# A minibinder against the Protein NO VEIN C-terminal domain

The target is a bacterial Protein NO VEIN C-terminal domain-containing protein.

Target sequence: MDNTNRGEIGEHFLRRYLVRNGMSVSSESRTDPTDLIIENRRFEVKTASEDVGGNFQFNHVRLDRRYDYLLCLGISPSSIWFNAWRKGEVAEERAGSLVRMAEGQSVTFKLTKRLADMRPIEALPEWVRTTLADES

Starting binder: MKKAVKKALKLIEEFEDKHPDFPEIADIMYQLLYYFLSQGDKGAKERFERRLRKLFKDDPEKYEKGYELMEKIVSLFE

Folding the sequences together gives this model.
């Protein structure tokens, strides 16, 4: 199963979840199916499942795309998890080490997070409210 | 397979619209769909059925609605 289907599931969940929690969400699906605009900020979304080691491997993180935040959505058998960072923080490796993936047409990175480094999805709406309000 | 995924997402959306008081069932179905597609796991239905039973052990209506939705989704990939 390719990454397009998995990304679509994650984006669809996030849109419904955040709208249900009172937020403005739209998508630029014609340009990039993983792009969401949440409260007028551009989010790059990466989705991964929990691996056998209890980690999430967020593949193909890009620094050459136009977005304000990286949102990593972790799907485990018991729960849905997230973490999110400003693009600048990701570029400075404050979200964690960026491991360059095999050479292709685009430079992409793997970002690995342990389950303990993730937040429960129920904390995402308040994170959005407080983080985006503080940027004014 | 893309067609089945889109149909599954539509089923979850329709369920959420009809049952806004049961949002946790929709959230569980996104997890089921993701794992079923990612791992091709034959035991995914049993795993998520046990989760529904545990979460809704005191609410048989939610359990039955969740089970019905789960069966519809799984059947798209048979």
């Amino acid at each position: 199963m390719d990454n397009t289907n998995r990304g679509e599931i994650g984006e669809h969940f996030l849109r419904r979840y955040l709208v249900r929690n009172g937020m403005s969400v739209s998508s630029e699906s014609r340009t990039d199916p993983t792009d969401l605009i949440i409260e007028n900020r551009r989010f790059e979304v990466k989705t991964a499942s929990e691996d056998v080691g209890g980690n999430f491997q967020f593949n193909h993180v890009r620094l050459d795309r136009r977005y304000d935040y990286l949102l990593c959505l972790g799907i485990s058998p018991s729960s849905i998890w997230f973490n999110a960072w400003r693009k600048g923080e990701v570029a400075e490796e404050r979200a964690g080490s960026l491991v360059r993936m095999a050479e292709g047409q685009s430079v992409t990175f793997k970002l690995t997070k342990r389950l303990a480094d993730m937040r429960p999805i129920e904390a995402l709406p308040e994170w959005v409210r407080t983080t985006l309000a503080d940027e004014s | 397979m893309k067609k089945a995924v889109k149909k599954a997402l539509k089923l979850i959306e329709e369920f959420e619209d009809k049952h806004p008081d049961f949002p946790e069932i929709a959230d569980i179905m996104y997890q089921l769909l993701y794992y079923f597609l990612s791992q091709g796991d034959k035991g995914a239905k049993e795993r998520f059925e046990r989760r529904l039973r545990k979460l809704f052990k005191d609410d048989p209506e939610k359990y039955e609605k969740g089970y019905e939705l789960m069966e519809k989704i799984v059947s798209l990939f048979e």

All structures and outcomes here are computed predictions, with no binding measured.

## 1. Y35V

The Y35V mutant ranks worse than the starting design. Tyrosine in the binder's second helix spans target S49, I75, S76 and P77 and hydrogen-bonds to the I75 backbone. Valine reaches only P77, so it is probably too short to cover this patch.

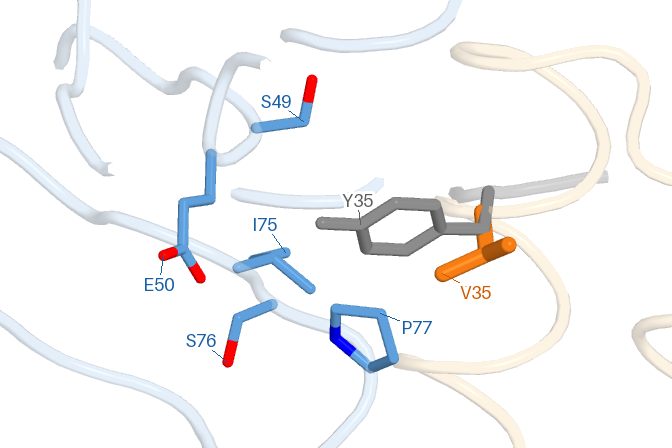
Y35V beside target S49, E50, I75, S76 and P77, with the old side chain gray, the new one orange and target residues blue. In every panel, a dashed line is a polar contact in that particular model; only those that persist from model to model count as bonds in the text.

## 2. M1F

With M1F, the modelled interface deteriorates. The binder's terminal methionine has no persistent partner, and phenylalanine only grazes the target's own M1. Binder Y30 and Y35 lose their hydrogen bonds to the target, though the local contacts do not explain why.

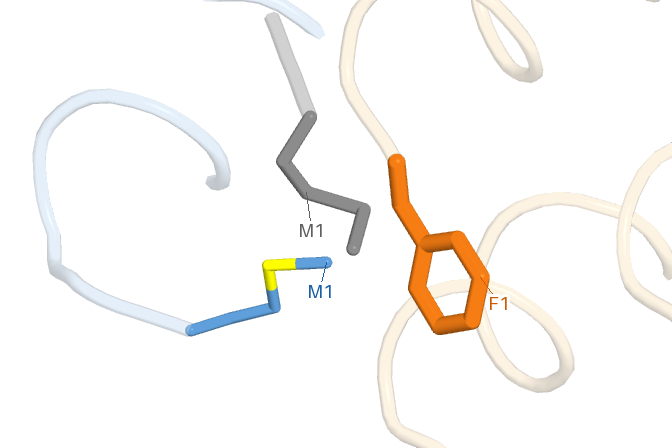
Binder M1F near the target's M1.

## 3. Y30L

Y30L is inferior by the score. Leucine in the second helix keeps the tyrosine's contacts with target H12 and F13 but cannot hydrogen-bond to H12, and binder L9 loses target I9. In this setting, the ring or its hydroxyl appears useful.

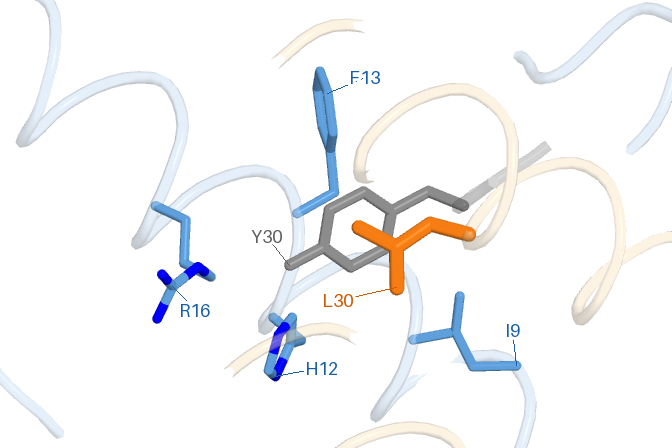
Y30L among target I9, H12, F13 and R16.

## 4. E13H

E13H leaves the ranking about level. Glutamate in the first helix forms a salt bridge with target R16. Histidine gives that up but touches and hydrogen-bonds to both R16 and H12, while binder Y30 loses its own bond to H12. Gains and losses may cancel, and the starting design remains the running best.

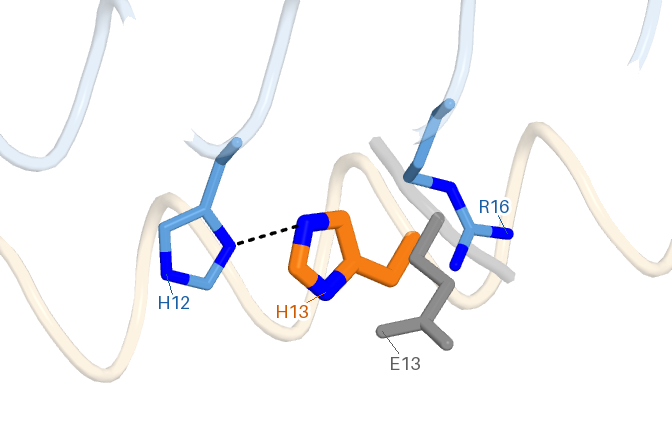
E13H with target H12 and R16.

## 5. D27Q

The D27Q mutant ranks better and becomes the running best. Aspartate in the second helix touches target F13 and pairs with R20, whereas glutamine rests against I80. Binder F48 also gains target P77, and P23 leaves R20. A neutral side chain may suit these partly hydrophobic surroundings well enough to outweigh the salt bridge.

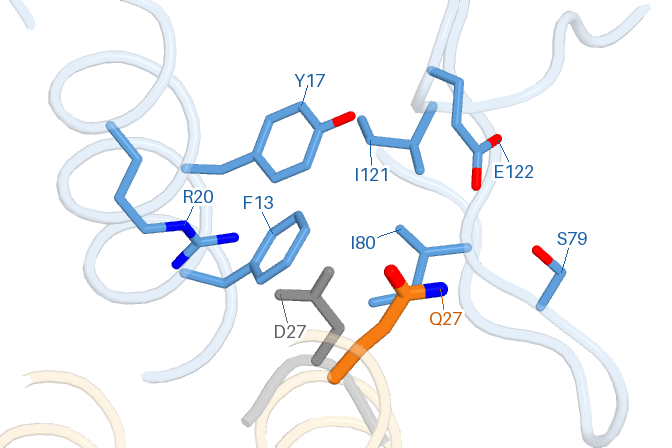
D27Q amid target F13, Y17, R20, S79, I80, I121 and E122.

## 6. V5M

V5M makes no clear difference to the score. Valine in the first helix touches target N5, and the longer methionine adds E8 and I9. Binder L9 loses E8, however, so the replacement may largely redistribute contact. Valine stays.

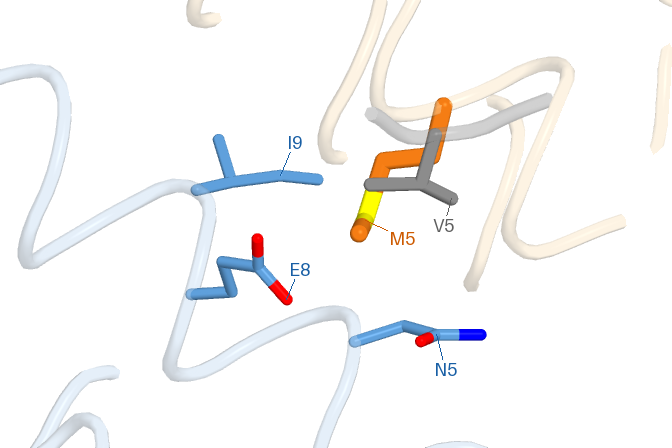
V5M alongside target N5, E8 and I9.

## 7. Q31V

The modelled interface improves with Q31V, which joins D27Q in the running best. Glutamine in the second helix lies against target I75, S79 and I80 and hydrogen-bonds to the backbone of S76 and S79. Valine sacrifices those bonds, keeps the three contacts and adds P77. A compact hydrophobic group plausibly fits better among two isoleucines and a proline.

Other contacts rearrange too. Binder K2, V5 and F36 pick up target N5, I9 and P77, respectively, while Q27 leaves I80, L37 leaves I9 and Y35 loses its hydrogen bond.

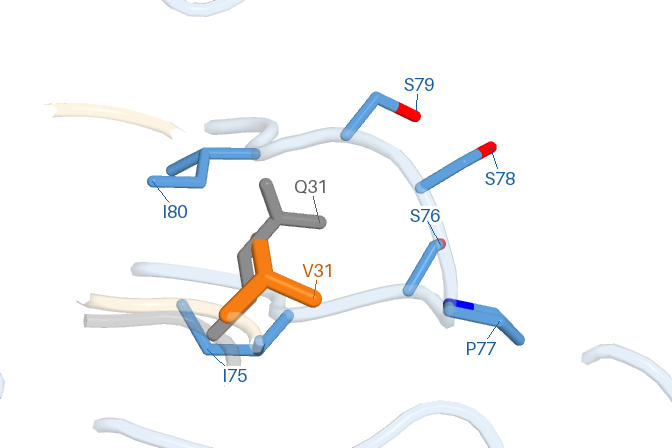
Q31V against target I75, S76, P77, S78, S79 and I80.

## 8. D17E

D17E scores much like the running best and is not kept. Aspartate in the first helix makes a salt bridge with target R16, which the longer glutamate merely brushes. That bridge may be dispensable because binder E13 and E16 already engage the same arginine.

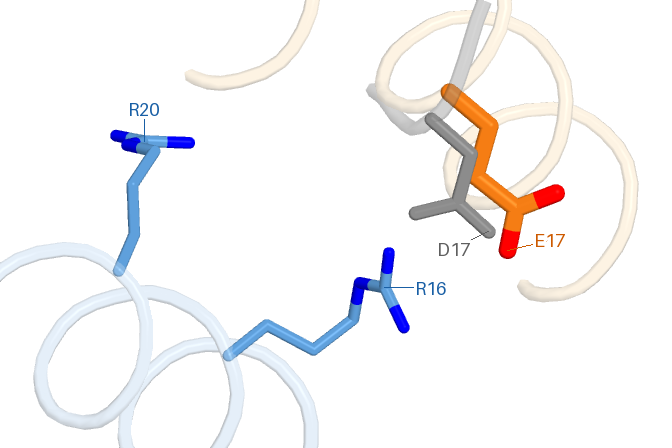
D17E near target R16 and R20.

## 9. E13R

E13R ranks far worse. The new arginine still touches target R16, but like charges now meet where there was a salt bridge. Binder Y35 and S38 also lose target S76 and R6. Since histidine was tolerated here, repulsion is a likelier cause than the missing bridge alone.

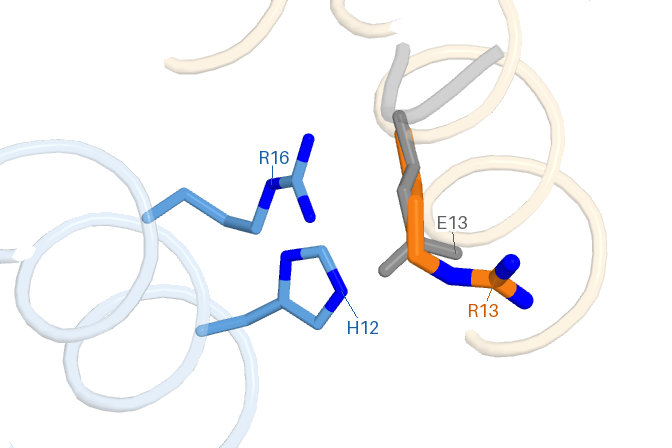
E13R beside target H12 and R16.

## 10. F36L

The F36L mutant is inferior by the score. Phenylalanine in the second helix leans on target P77, while leucine makes no lasting contact. Binder Y34 also loses its bond to the target's T47 backbone, although Y35 regains one to I75. Aromatic faces pair well with proline rings, which may be what leucine lacks.

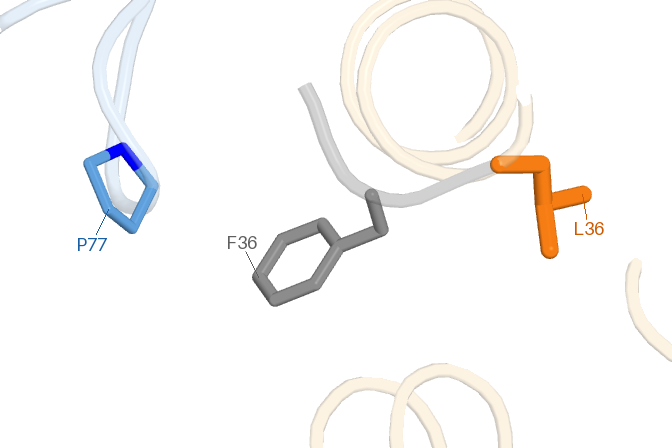
F36L next to target P77.

## 11. P23A

The ranking holds roughly steady with P23A. Proline, early in the second helix, no longer has a consistent target partner, whereas alanine touches R20. This small peripheral contact seems to add little, and proline is retained.

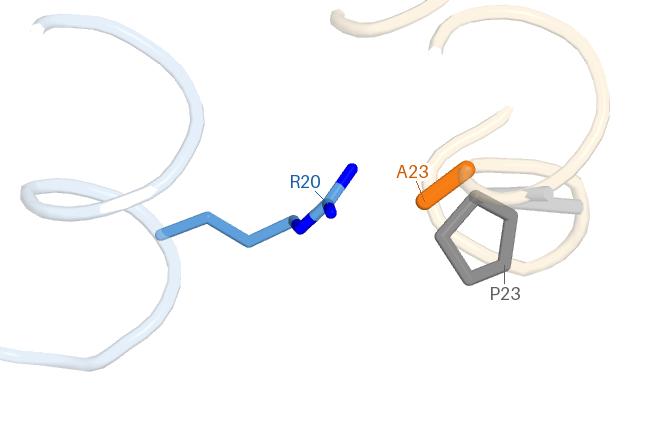
P23A near target R20.

## 12. Y30L

Repeated in the binder carrying D27Q and Q31V, Y30L ranks about the same as the running best. The pose shifts, and leucine holds neither of the tyrosine's target partners, H12 and F13. Binder V31 loses target I75 and P77, while F22 and E24 form hydrogen bonds to R20 and Y17.

Those new bonds may compensate, so the tie does not show that leucine does the tyrosine's job. Y30 stays.

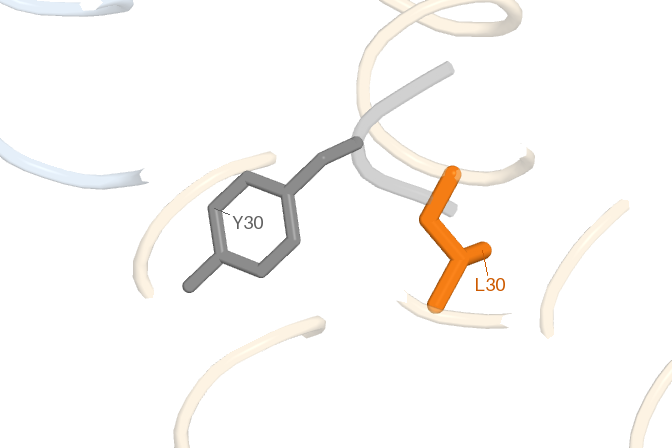
Y30L with the old binder laid onto the new pose, and no target residue close enough to draw.

## 13. S38A

S38A is about equal by the score and is set aside. Serine in the second helix touches and hydrogen-bonds to target R6, while alanine only skims R6 and I9. The hydroxyl's bond appears to contribute little to predicted binding.

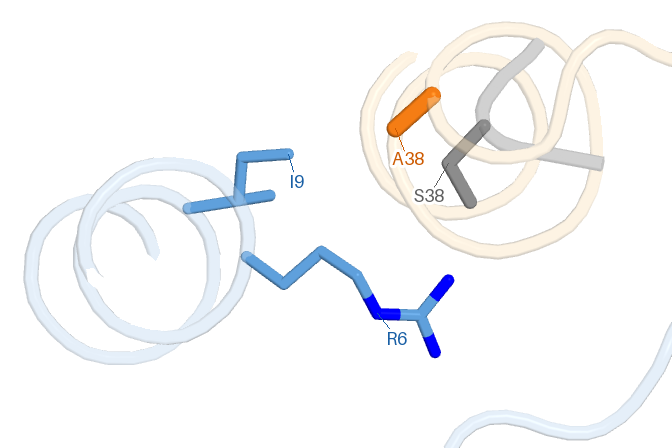
S38A beside target R6 and I9.

## 14. Y30W

Y30W makes the modelled interface deteriorate sharply. Tryptophan keeps target H12 and F13 and adds I9, but loses the hydrogen bond to H12. Leucine also lacks that bond and fared less badly, so the bulk of the double ring is the likelier problem.

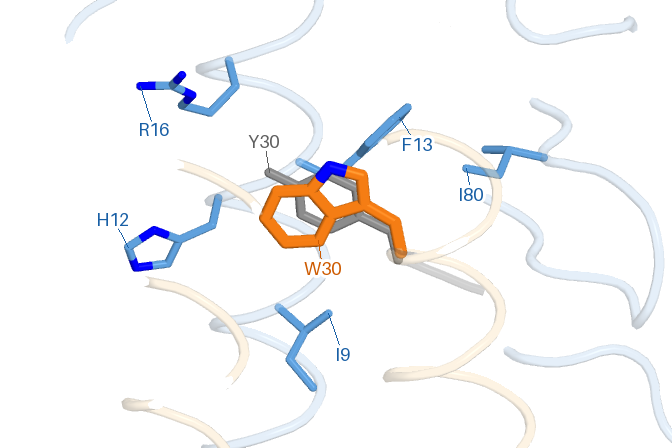
Y30W among target I9, H12, F13, R16 and I80.

## 15. F36W

With F36W, the ranking is essentially unchanged. Tryptophan preserves the contact with target P77 and adds a hydrogen bond to its backbone. Taken with the leucine result, this suggests that an aromatic face matters here and the extra bond adds little. Phenylalanine remains.

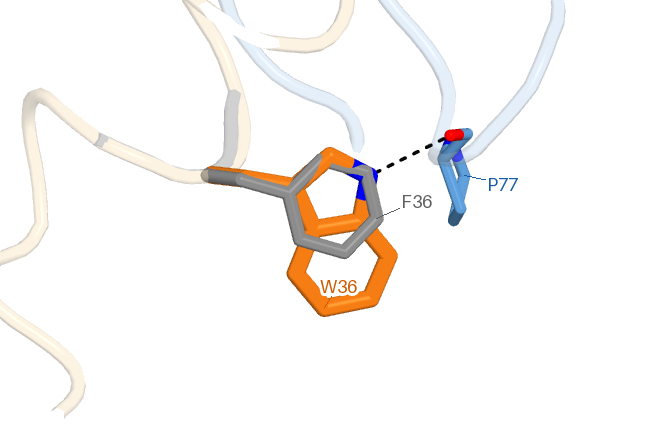
F36W against target P77.

## 16. I28Y

The I28Y mutant is markedly inferior by the score. Isoleucine in the second helix touches target S78, but tyrosine finds no stable partner. Binder K2, F36 and S38 lose their target contacts as Q27, Y35 and L37 gain others. The large ring may disturb how the helix sits, though the contacts do not fully explain the size of the drop.

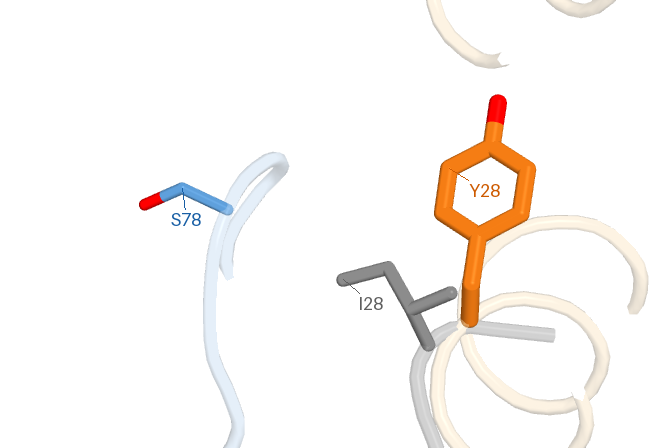
I28Y near target S78.

## 17. Y35D

Y35D ranks worse. Aspartate gives up all of the tyrosine's contacts with target S49, I75, S76 and P77, and neighbouring binder F36 loses P77 as well. As with valine, a short side chain probably leaves the patch uncovered, and a negative charge near target E50 could add to the cost.

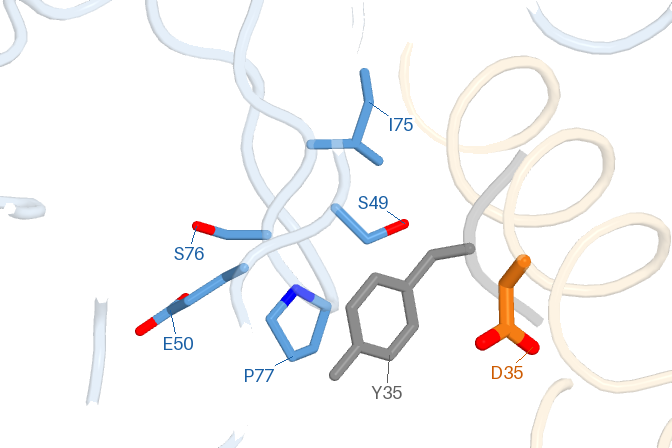
Y35D beside target S49, E50, I75, S76 and P77.

## 18. L33F

The modelled interface deteriorates substantially with L33F. Both side chains reach target I9 from the second helix, so the ring gains no new partner. Meanwhile, binder K2 and F36 lose target N5 and P77, and Y34 loses its bond to T47. Extra bulk may be nudging the helix out of place.

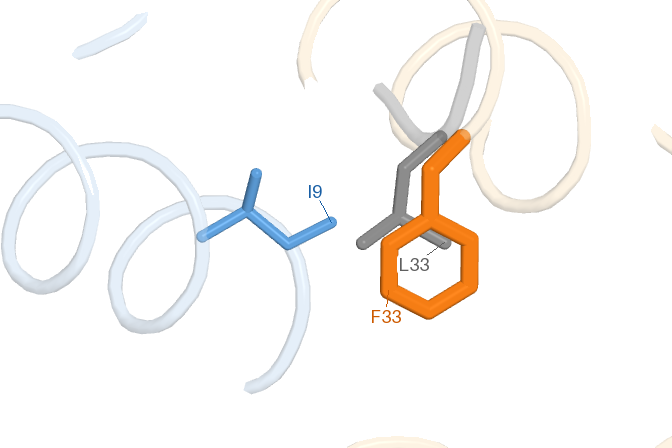
L33F against target I9.

## 19. Q27F

Q27F ranks worse. In the running best, glutamine now hydrogen-bonds to target E122, and phenylalanine trades that bond for contacts with F13, S79, I80 and I121. With aspartate also inferior to glutamine, this site seems to prefer a neutral polar side chain over either an acid or a large hydrophobic ring.

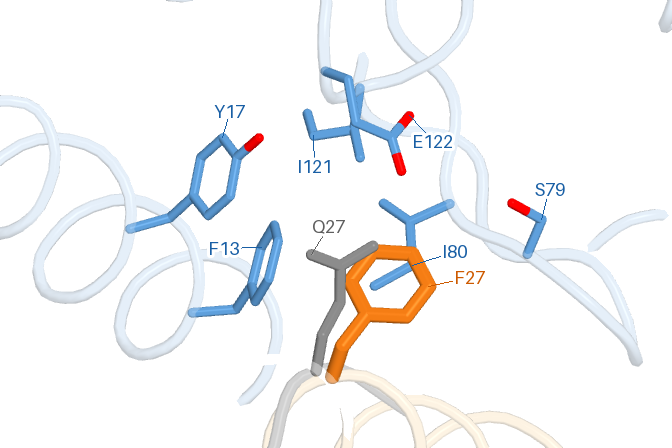
Q27F amid target F13, Y17, S79, I80, I121 and E122.

## What the target wants from a binder

The best design overall carries D27Q and Q31V. It ranks far better than the start, and its interface is predicted with confidence.

Final binder: MKKAVKKALKLIEEFEDKHPDFPEIAQIMYVLLYYFLSQGDKGAKERFERRLRKLFKDDPEKYEKGYELMEKIVSLFE

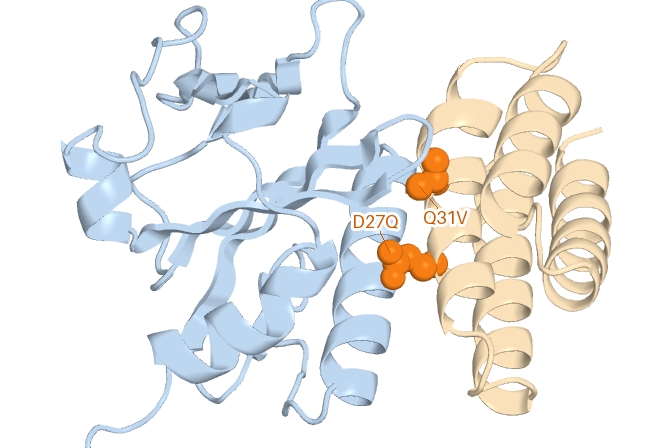
The final complex, with the target pale blue, the binder pale orange and the changed side chains as orange spheres.

The binder's second helix carries most of the modelled interface. The predictions favor a compact hydrophobic residue at 31, against target I75, P77 and I80, and a neutral hydrogen-bonding one at 27, near E122. They favor tyrosine at 35 to span S49 and I75 to P77, an aromatic at 36 over P77, and tyrosine at 30 for H12 and F13 in this pose. Binder Y34 reaches widely across target R6, I9, T47 to S49 and I75, but was never replaced.

On the first helix, binder E13, E16 and D17 complement target R16, although the bridges from 13 and 17 each appear expendable. The predictions argue against arginine at 13, short side chains at 35, and larger aromatic replacements at 1, 27, 28, 30 and 33, even where these touch more of the target.